# Side-chain swaps in a minibinder against a probable glycine cleavage system H protein

A phenylalanine lay on a strand at the target site, flanked by two valines and surrounded largely by charged residues. The target was a probable glycine cleavage system H protein, and the binder was a 78-residue helical design. All structures and outcomes below were computed, and none was measured in an experiment.

Target sequence: MKVEGYEVKEGFYYTATHEWASVEGAKIRIGLSDFAQKSLHEIVFVELPHKGAKVSQKNSIGTVESVKAVSEVFSPVSGEIIEVNEKLLDKPELINEKPYEEGWIAIIKADKIHADLKNLMNTENYMHHVKEEAKKH

Starting binder sequence: SLEAYMEIVRKALDLLGRLIEEFAEDLREAIGRGSEERIRKAIEDFPREVATLFELYDRQFEQQAEREREERRRRRRR

Computed backbone of the complex, before any changes:
């Protein structure tokens, strides 16, 4: 789906800071949205969270950097980091090219998935959020 | 590996080339419009972006070296 020229993936959940969460059975995959990667421009460097780290919803778990901008990655859910996308160390541009696919950042084993999902935007709510964010620049 | 470092350099050179082209286009457009504000912004932004480019790729070199040290340590634990 598209809003203001930005892709939005159906069935994903989103934060106000443009992280996505995909529910995959008992696991939550996360990454940055198309809006986020376009706002960052060409990404050059990624700091990934550590495998085994305990994280809380809305806390910073890593950073993504380009020559034009730096963004913290905030966790959409609370839990434990069980996998990280180490390909991003070699090919950070995967976040630009395939933000919803190969550009995933981490997989979290969620503690309180139902409570955390209630704090996130569904696809429709996130499309409205992107429309408002696009007006700011 | 040497191949990994050469790829980092190649990517850095490609991005630098694009930054130079973007700067030239932005500056030409700003001059054509007579926009002193846009001219000043382009001249301020370009050197900063170049400095950031080299800082980020230097960090990529450091990150690659750390990964290779970790790989050598894992192989010794056989």
């Amino acid at each position: 789906m598209k809003v203001e020229g930005y892709e939005v993936k159906e069935g994903f959940y989103y934060t106000a800071t443009h992280e996505w969460a995909s529910v995959e059975g008992a696991k939550i995959r996360i990454g940055l949205s198309d809006f986020a990667q376009k706002s960052l421009h060409e990404i050059v460097f990624v700091e990934l969270p550590h495998k085994g780290a305990k994280v809380s919803q809305k806390n910073s778990i890593g950073t993504v950097e380009s020559v034009k901008a730096v963004s913290e990655v905030f966790s959409p859910v609370s839990g434990e980091i069980i996998e990280v996308n180490e390909k991003l160390l070699d090919k950070p541009e995967l976040i630009n090219e395939k933000p919803y696919e190969e550009g995933w950042i981490a997989i979290i084993k969620a503690d309180k998935i139902h409570a955390d999902l209630k704090n996130l935007m569904n696809t429709e709510n996130y499309m409205h959020h992107v429309k408002e964010e696009a007006k700011k620049h | 590996s040497l191949e990994a470092y050469m790829e980092i350099v190649r990517k850095a050179l490609d991005l630098l080339g694009r930054l130079i082209e973007e700067f030239a286009e932005d500056l030409r457009e700003a001059i054509g419009r007579g926009s002193e504000e846009r001219i000043r912004k382009a001249i301020e932004d370009f050197p900063r972006e170049v400095a950031t480019l080299f800082e980020l790729y230097d960090r990529q070199f450091e990150q690659q070296a750390e990964r290779e040290r970790e790989e050598r340590r894992r192989r010794r634990r056989r």

The phenylalanine was target F45. Binder helix 2 ran across it and across target V44, V67 and L89, while helix 1 formed salt bridges with target E42, K68 and E93. Each variant was built on, and compared with, the best design so far, called the baseline.

## I39V

I39V made no appreciable difference to predicted binding, and the baseline was kept. Neither side chain at this helix 2 position made lasting contact with the target, so the lost methyl group probably mattered little.

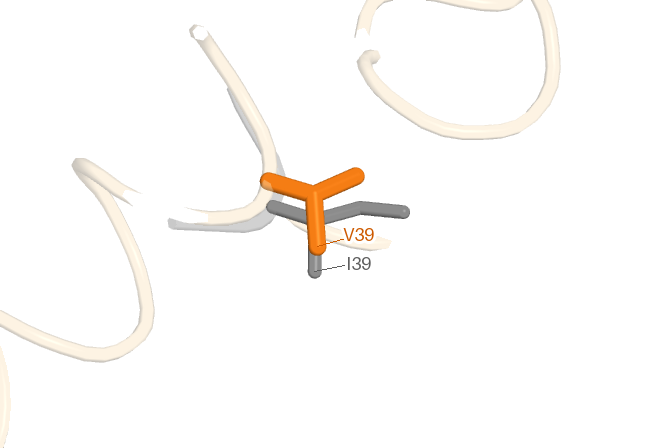
I39V, with the old side chain gray and the new one orange; target residues, blue in the close-ups, are too distant to appear here. Only one of the repeated predictions is pictured each time, with dashes for its possible hydrogen bonds; the text counts only contacts that most of the models share.

## R59K

R59K gave a predicted gain and became the baseline. The helix 2 arginine had rested against target F45 and formed salt bridges with target E47 and E65. Lysine kept the F45 contact and the E65 bridge only. Its flexible chain may have fitted better between ring and carboxylate, though the contacts alone did not explain the gain.

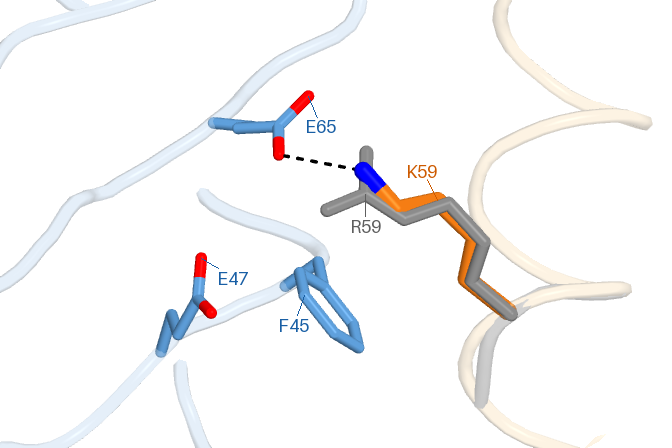
R59K with target F45, E47 and E65.

## T52I, L53M and D58G

The variant combining T52I, L53M and D58G was a better predicted binder, and all three helix 2 swaps were carried forward. Positions 52 and 53 lay against target V67 before and after, while position 58 had no persistent contact. Elsewhere, binder Q60 gained a hydrogen bond to the backbone of target L89, and binder L19 drew back from V67. Isoleucine plausibly suited the nonpolar valine better than threonine had, but no swap could be credited individually.

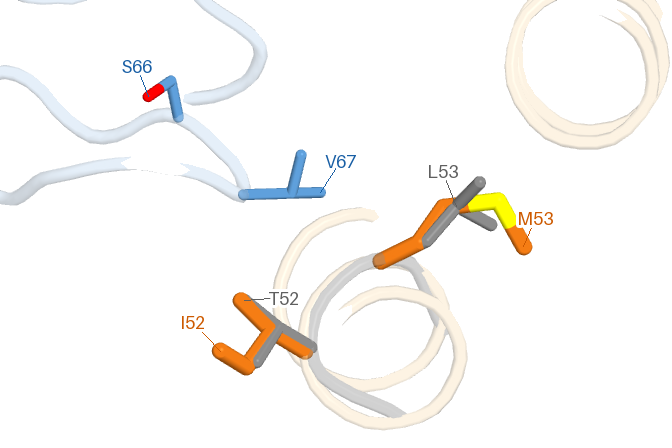
T52I and L53M with target S66 and V67.

## R78Q

With R78Q, the modelled interaction was essentially unchanged, so arginine stayed. This last residue of the binder sat in a loop, and neither side chain engaged the target steadily.

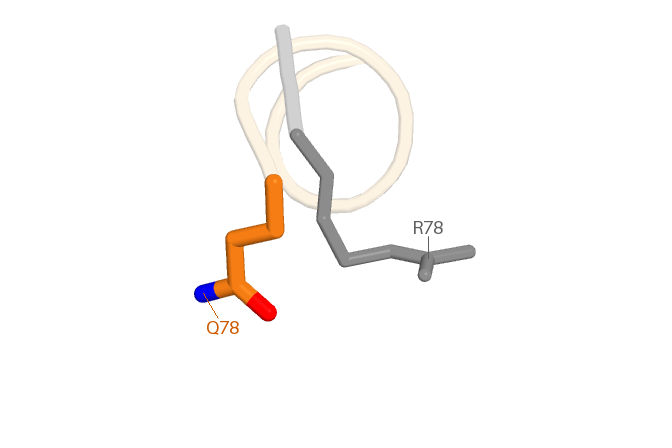
R78Q, with no target residue near enough to draw.

## E49H, I52V and L56K

Together, E49H, I52V and L56K produced a large predicted loss and were discarded. The variant could not be placed reliably on the target. In the baseline, binder E49 had paired with target K68, I52 had covered target V67, and L56 had touched target V44, F45, E65 and S66. A charge at that partly nonpolar spot was a plausible cause, although the other swaps may have contributed.

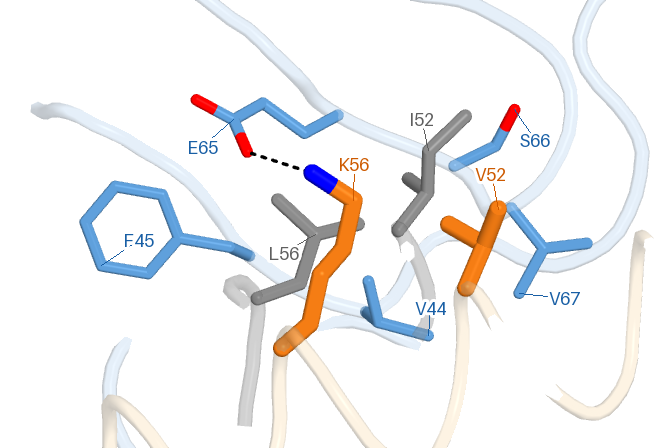
L56K and I52V with target V44, F45, E65, S66 and V67.

## L15N

L15N was predicted to be highly damaging and was dropped. The helix 1 leucine had only grazed target E42, V44 and V67. Asparagine grazed the first two, and binder Q60 lost its hydrogen bond to target L89. Such light contacts hardly accounted for the result; leucine may also have supported the fit between the binder's helices.

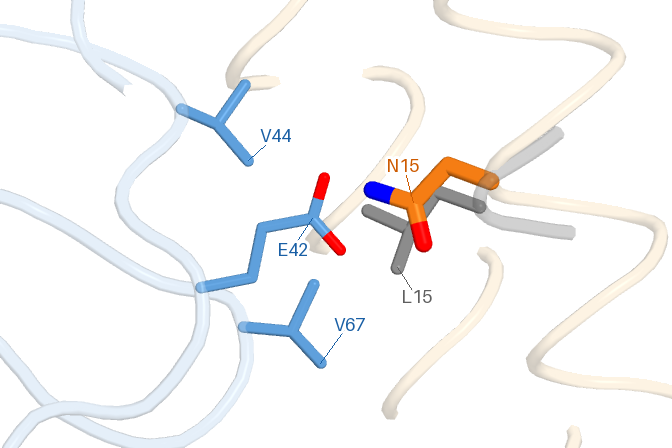
L15N with target E42, V44 and V67.

## I52Y

The modelled interaction got weaker with I52Y, and isoleucine was retained. Tyrosine preserved the contact with target V67, reached target S66 and hydrogen-bonded to target E65. These extra contacts brought no net benefit, perhaps because the ring was too bulky for a place that suited a compact aliphatic group.

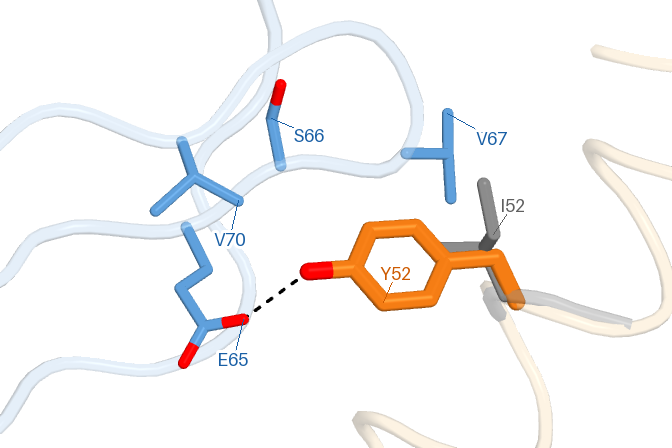
I52Y with target E65, S66, V67 and V70.

## K11L, L15A and R18I

K11L, L15A and R18I made a far poorer predicted binder, which was set aside. No dependable binding arrangement emerged. Binder K11 had hydrogen-bonded to the backbone of target D90 and paired with target E93, while R18 had paired with target E42. Aliphatic replacements could supply none of these bonds, and alanine also shortened position 15. The contribution of each helix 1 swap remained unresolved.

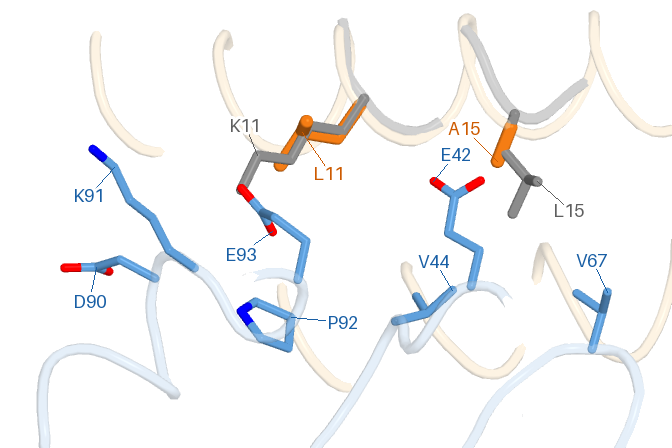
K11L and L15A, overlaid on the earlier design's pose, with target E42, V44, V67 and D90 through E93.

## Q60R

Q60R was predicted to be advantageous and entered the baseline. The helix 2 glutamine had made a hydrogen bond to the backbone of target L89. Arginine bonded to the backbones of target V44, L89 and D90 and lay against target F45 and P92. Its long chain and multiple hydrogen-bond donors probably let it link the strand to the neighboring helical segment, using carbonyl oxygens on both.

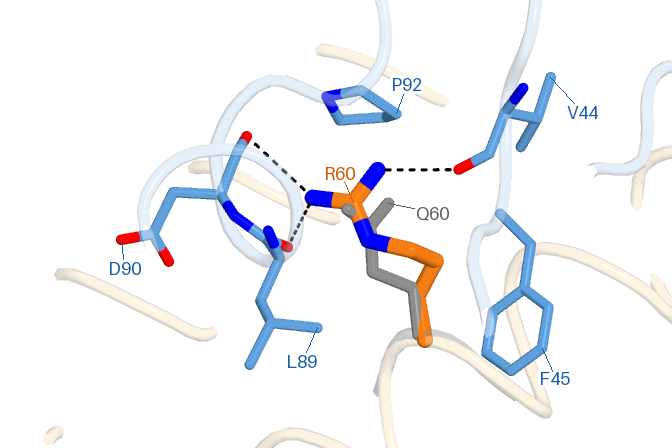
Q60R with target V44, F45, L89, D90 and P92.

## E49D, Q63L and R67V

A large predicted loss followed E49D, Q63L and R67V, and the baseline stood. Binder D49 kept the salt bridge to target K68 but leaned on target V67 instead. Leucine at 63 still touched target F45 and L89, yet could not reproduce glutamine's hydrogen bond to the target V46 backbone. Valine at binder position 67 lost both the L89 contact and the salt bridge to target D90. Binder R60 also lost its bond to L89. The combined loss of polar anchors was a likely explanation.

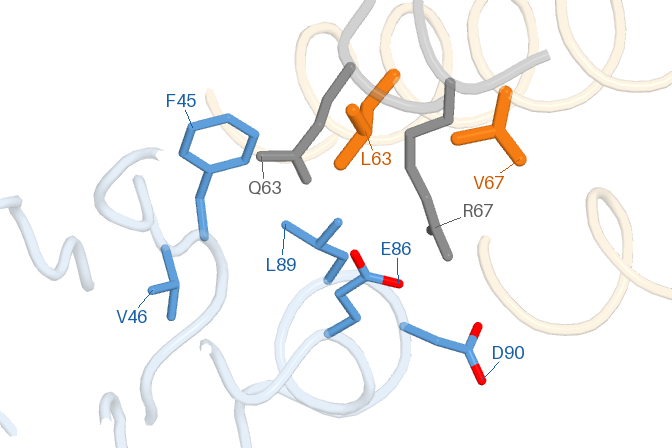
Q63L and R67V with target F45, V46, E86, L89 and D90.

## L15W

L15W greatly weakened the modelled interaction and was not kept. Tryptophan pressed more fully against target E42 and V67 than leucine had, but target K68 lost its salt bridge with binder E22 and its close fit against binder E49. The large ring may have displaced its neighbors. Taken with L15N, this suggested that both size and nonpolar character mattered here.

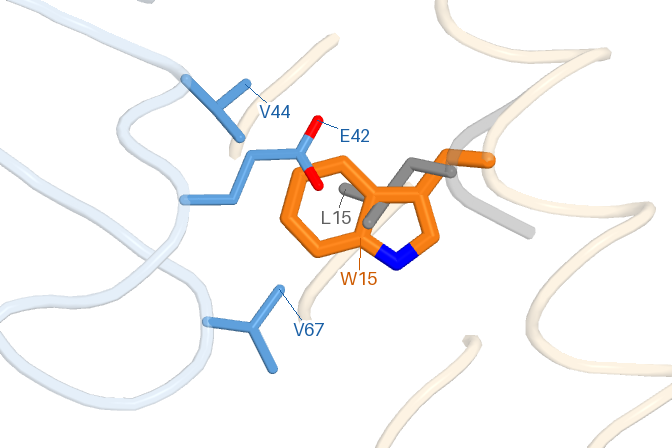
L15W with target E42, V44 and V67.

## L15I, L19P and Y57H

The combination of L15I, L19P and Y57H was predicted to be severely damaging and was abandoned. Its position on the target was uncertain. Binder L15 and L19 had made only marginal contacts, whereas Y57 had rested on target V44. Proline could have disrupted helix 1, and histidine offered V44 a smaller, more polar ring, but these effects were not separated.

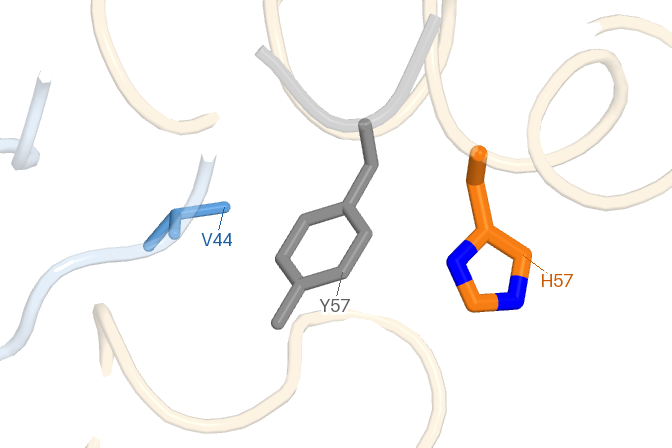
Y57H, overlaid on the earlier design's pose, with target V44.

## L15V, E49D and R67Y

L15V, E49D and R67Y yielded a much poorer predicted binder, leaving the baseline in place. Binder V15 brushed the same target residues as leucine, and D49 again paired with target K68. Tyrosine at binder position 67 retained neither of arginine's contacts with target L89 and D90. That was the clearest interface loss, although the sensitivity of position 15 made L15V a candidate too.

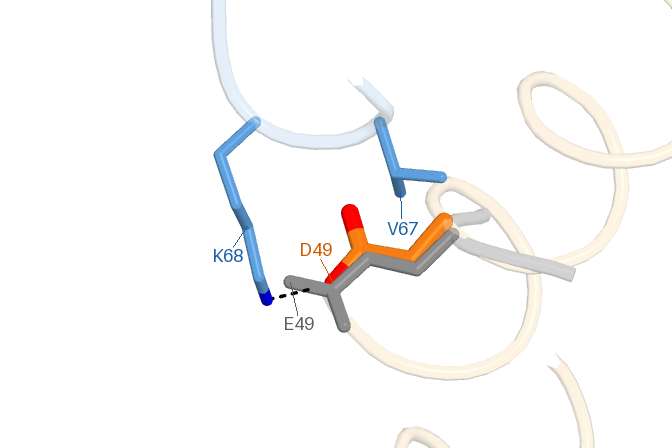
E49D with target V67 and K68.

## I52Q, L56K and R67E

Predicted binding fell sharply with I52Q, L56K and R67E, and none was adopted. The variant had no credible placement on the target. Binder I52 and L56 had provided nonpolar cover for target V67, with L56 also covering V44, and both became polar. Glutamate at binder position 67 would also have faced the like charge of target D90. Any of these mismatches could have contributed.

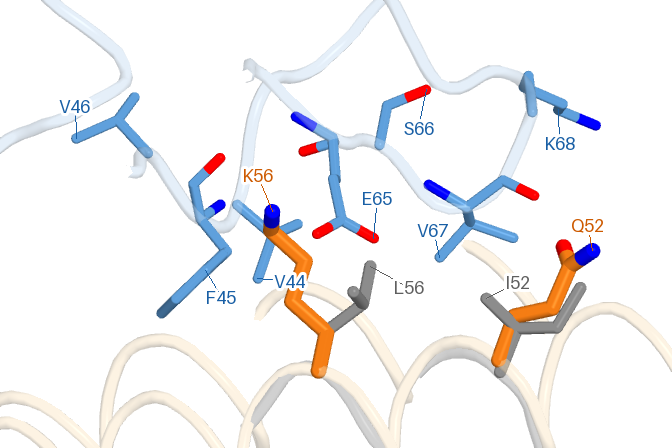
L56K and I52Q, overlaid on the earlier design's pose, with target V44 through V46 and E65 through K68.

## R60Y

R60Y caused a large predicted loss, so arginine remained. Tyrosine touched target D90 and hydrogen-bonded to its backbone, but gave up the bonds to target V44 and L89 and the contacts with F45 and P92. A new bond from binder Q64 to the L89 backbone did not compensate. A rigid ring with one hydroxyl apparently could not span the site as arginine had.

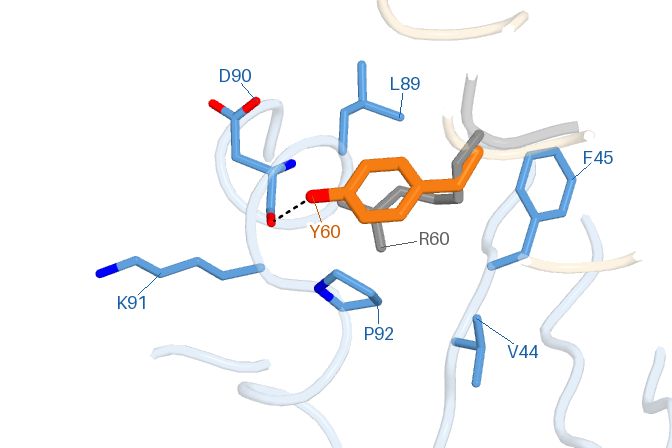
R60Y with target V44, F45 and L89 through P92.

## G17D, A24V and R28E

G17D, A24V and R28E were predicted to be tolerated together, but offered no clear gain and were not retained. None of these helix 1 positions held a contact with the target before or after, which probably explained why the shift toward negative charge had little effect.

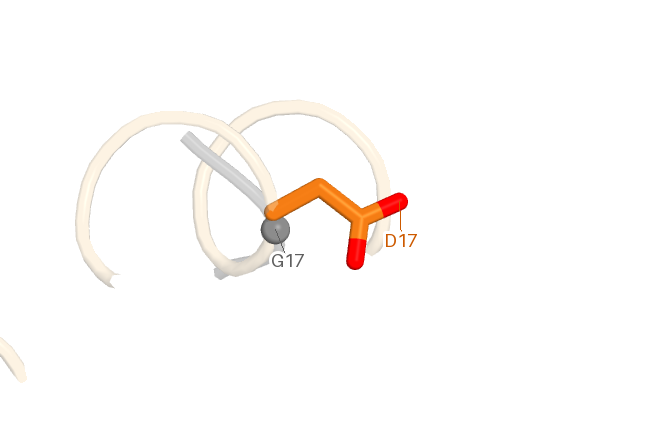
G17D, with no target residue within drawing range.

## R18H

The R18H variant was a poorer predicted binder and did not replace the baseline. The salt bridge to target E42 became a hydrogen bond, while binder R60 gained contact with target V44. Histidine is shorter and usually uncharged, so the result suggested that E42 was better served by a long, positive partner.

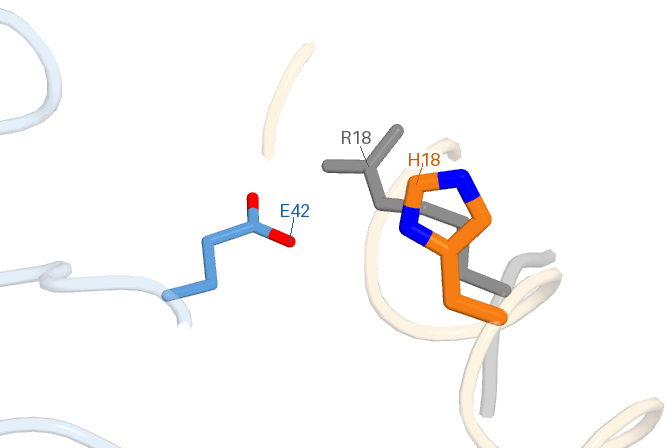
R18H with target E42.

## L19V, E49D and R60E

L19V, E49D and R60E were predicted to be very damaging and were rejected. No trustworthy complex was obtained. Binder L19 had just skimmed target V67, and aspartate at 49 had kept the target K68 bridge in earlier variants. R60E was therefore the likeliest cause, though not tested alone: it replaced hydrogen-bond donors with a negative group facing backbone oxygens.

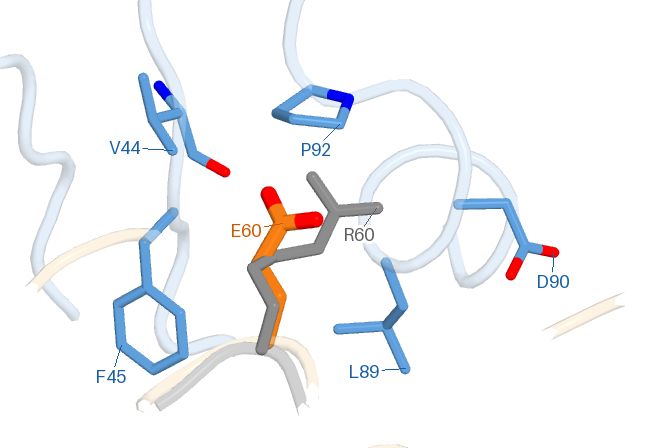
R60E, overlaid on the earlier design's pose, with target V44, F45, L89, D90 and P92.

## E49Q

E49Q left predicted binding about level, and glutamate was kept. Glutamine gave up the contact and salt bridge with target K68 and settled against target V67. The bridge thus appeared dispensable, perhaps because the new contact offset it.

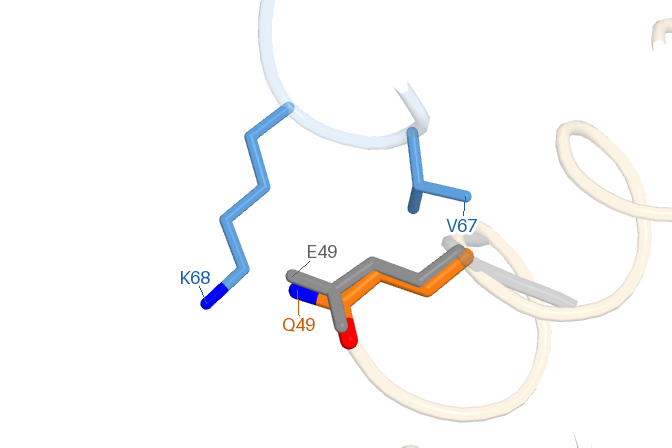
E49Q with target V67 and K68.

## The final design

The best design carried T52I, L53M, D58G, R59K and Q60R. It was a far better predicted binder than the starting design, and its interface was modelled with confidence.

Final binder sequence: SLEAYMEIVRKALDLLGRLIEEFAEDLREAIGRGSEERIRKAIEDFPREVAIMFELYGKRFEQQAEREREERRRRRRR

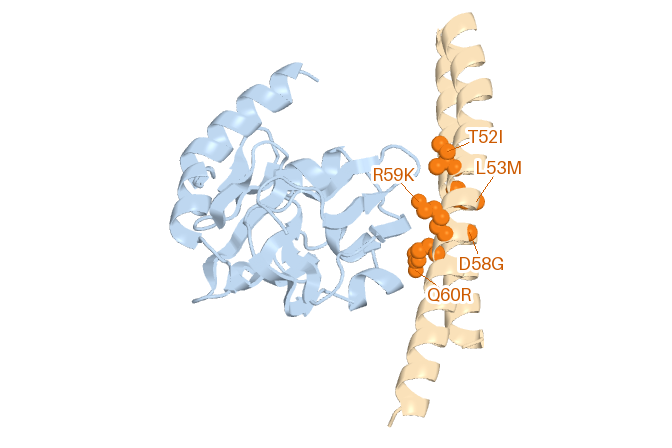
The whole final complex, with the target pale blue, the binder pale orange and side chains that differ from the start as orange spheres.

## What the predictions favored at this site

The predictions favored a nonpolar center on helix 2, with binder I52, M53, L56 and Y57 covering target V44 and V67. Beside it, they favored lysine at 59 against target F45 and E65, and arginine at 60 to reach the backbones of target V44, L89 and D90. On helix 1, leucine at 15 outperformed both a polar and a bulky replacement, and arginine at 18 suited target E42.

Binder K11, Q63 and R67 supplied further polar anchors, to target D90, E93 and the V46 backbone, although they were changed only in combinations. Binder E22 and E49 paired with target K68, but position 49 also accepted glutamine. Swaps confined to positions away from the interface changed little.

The predictions argued against tyrosine at 52 or 60 and histidine at 18. Less directly, they disfavored lysine at 56, proline within helix 1, and removing or reversing the positive charges that faced the target's acidic residues and backbone oxygens.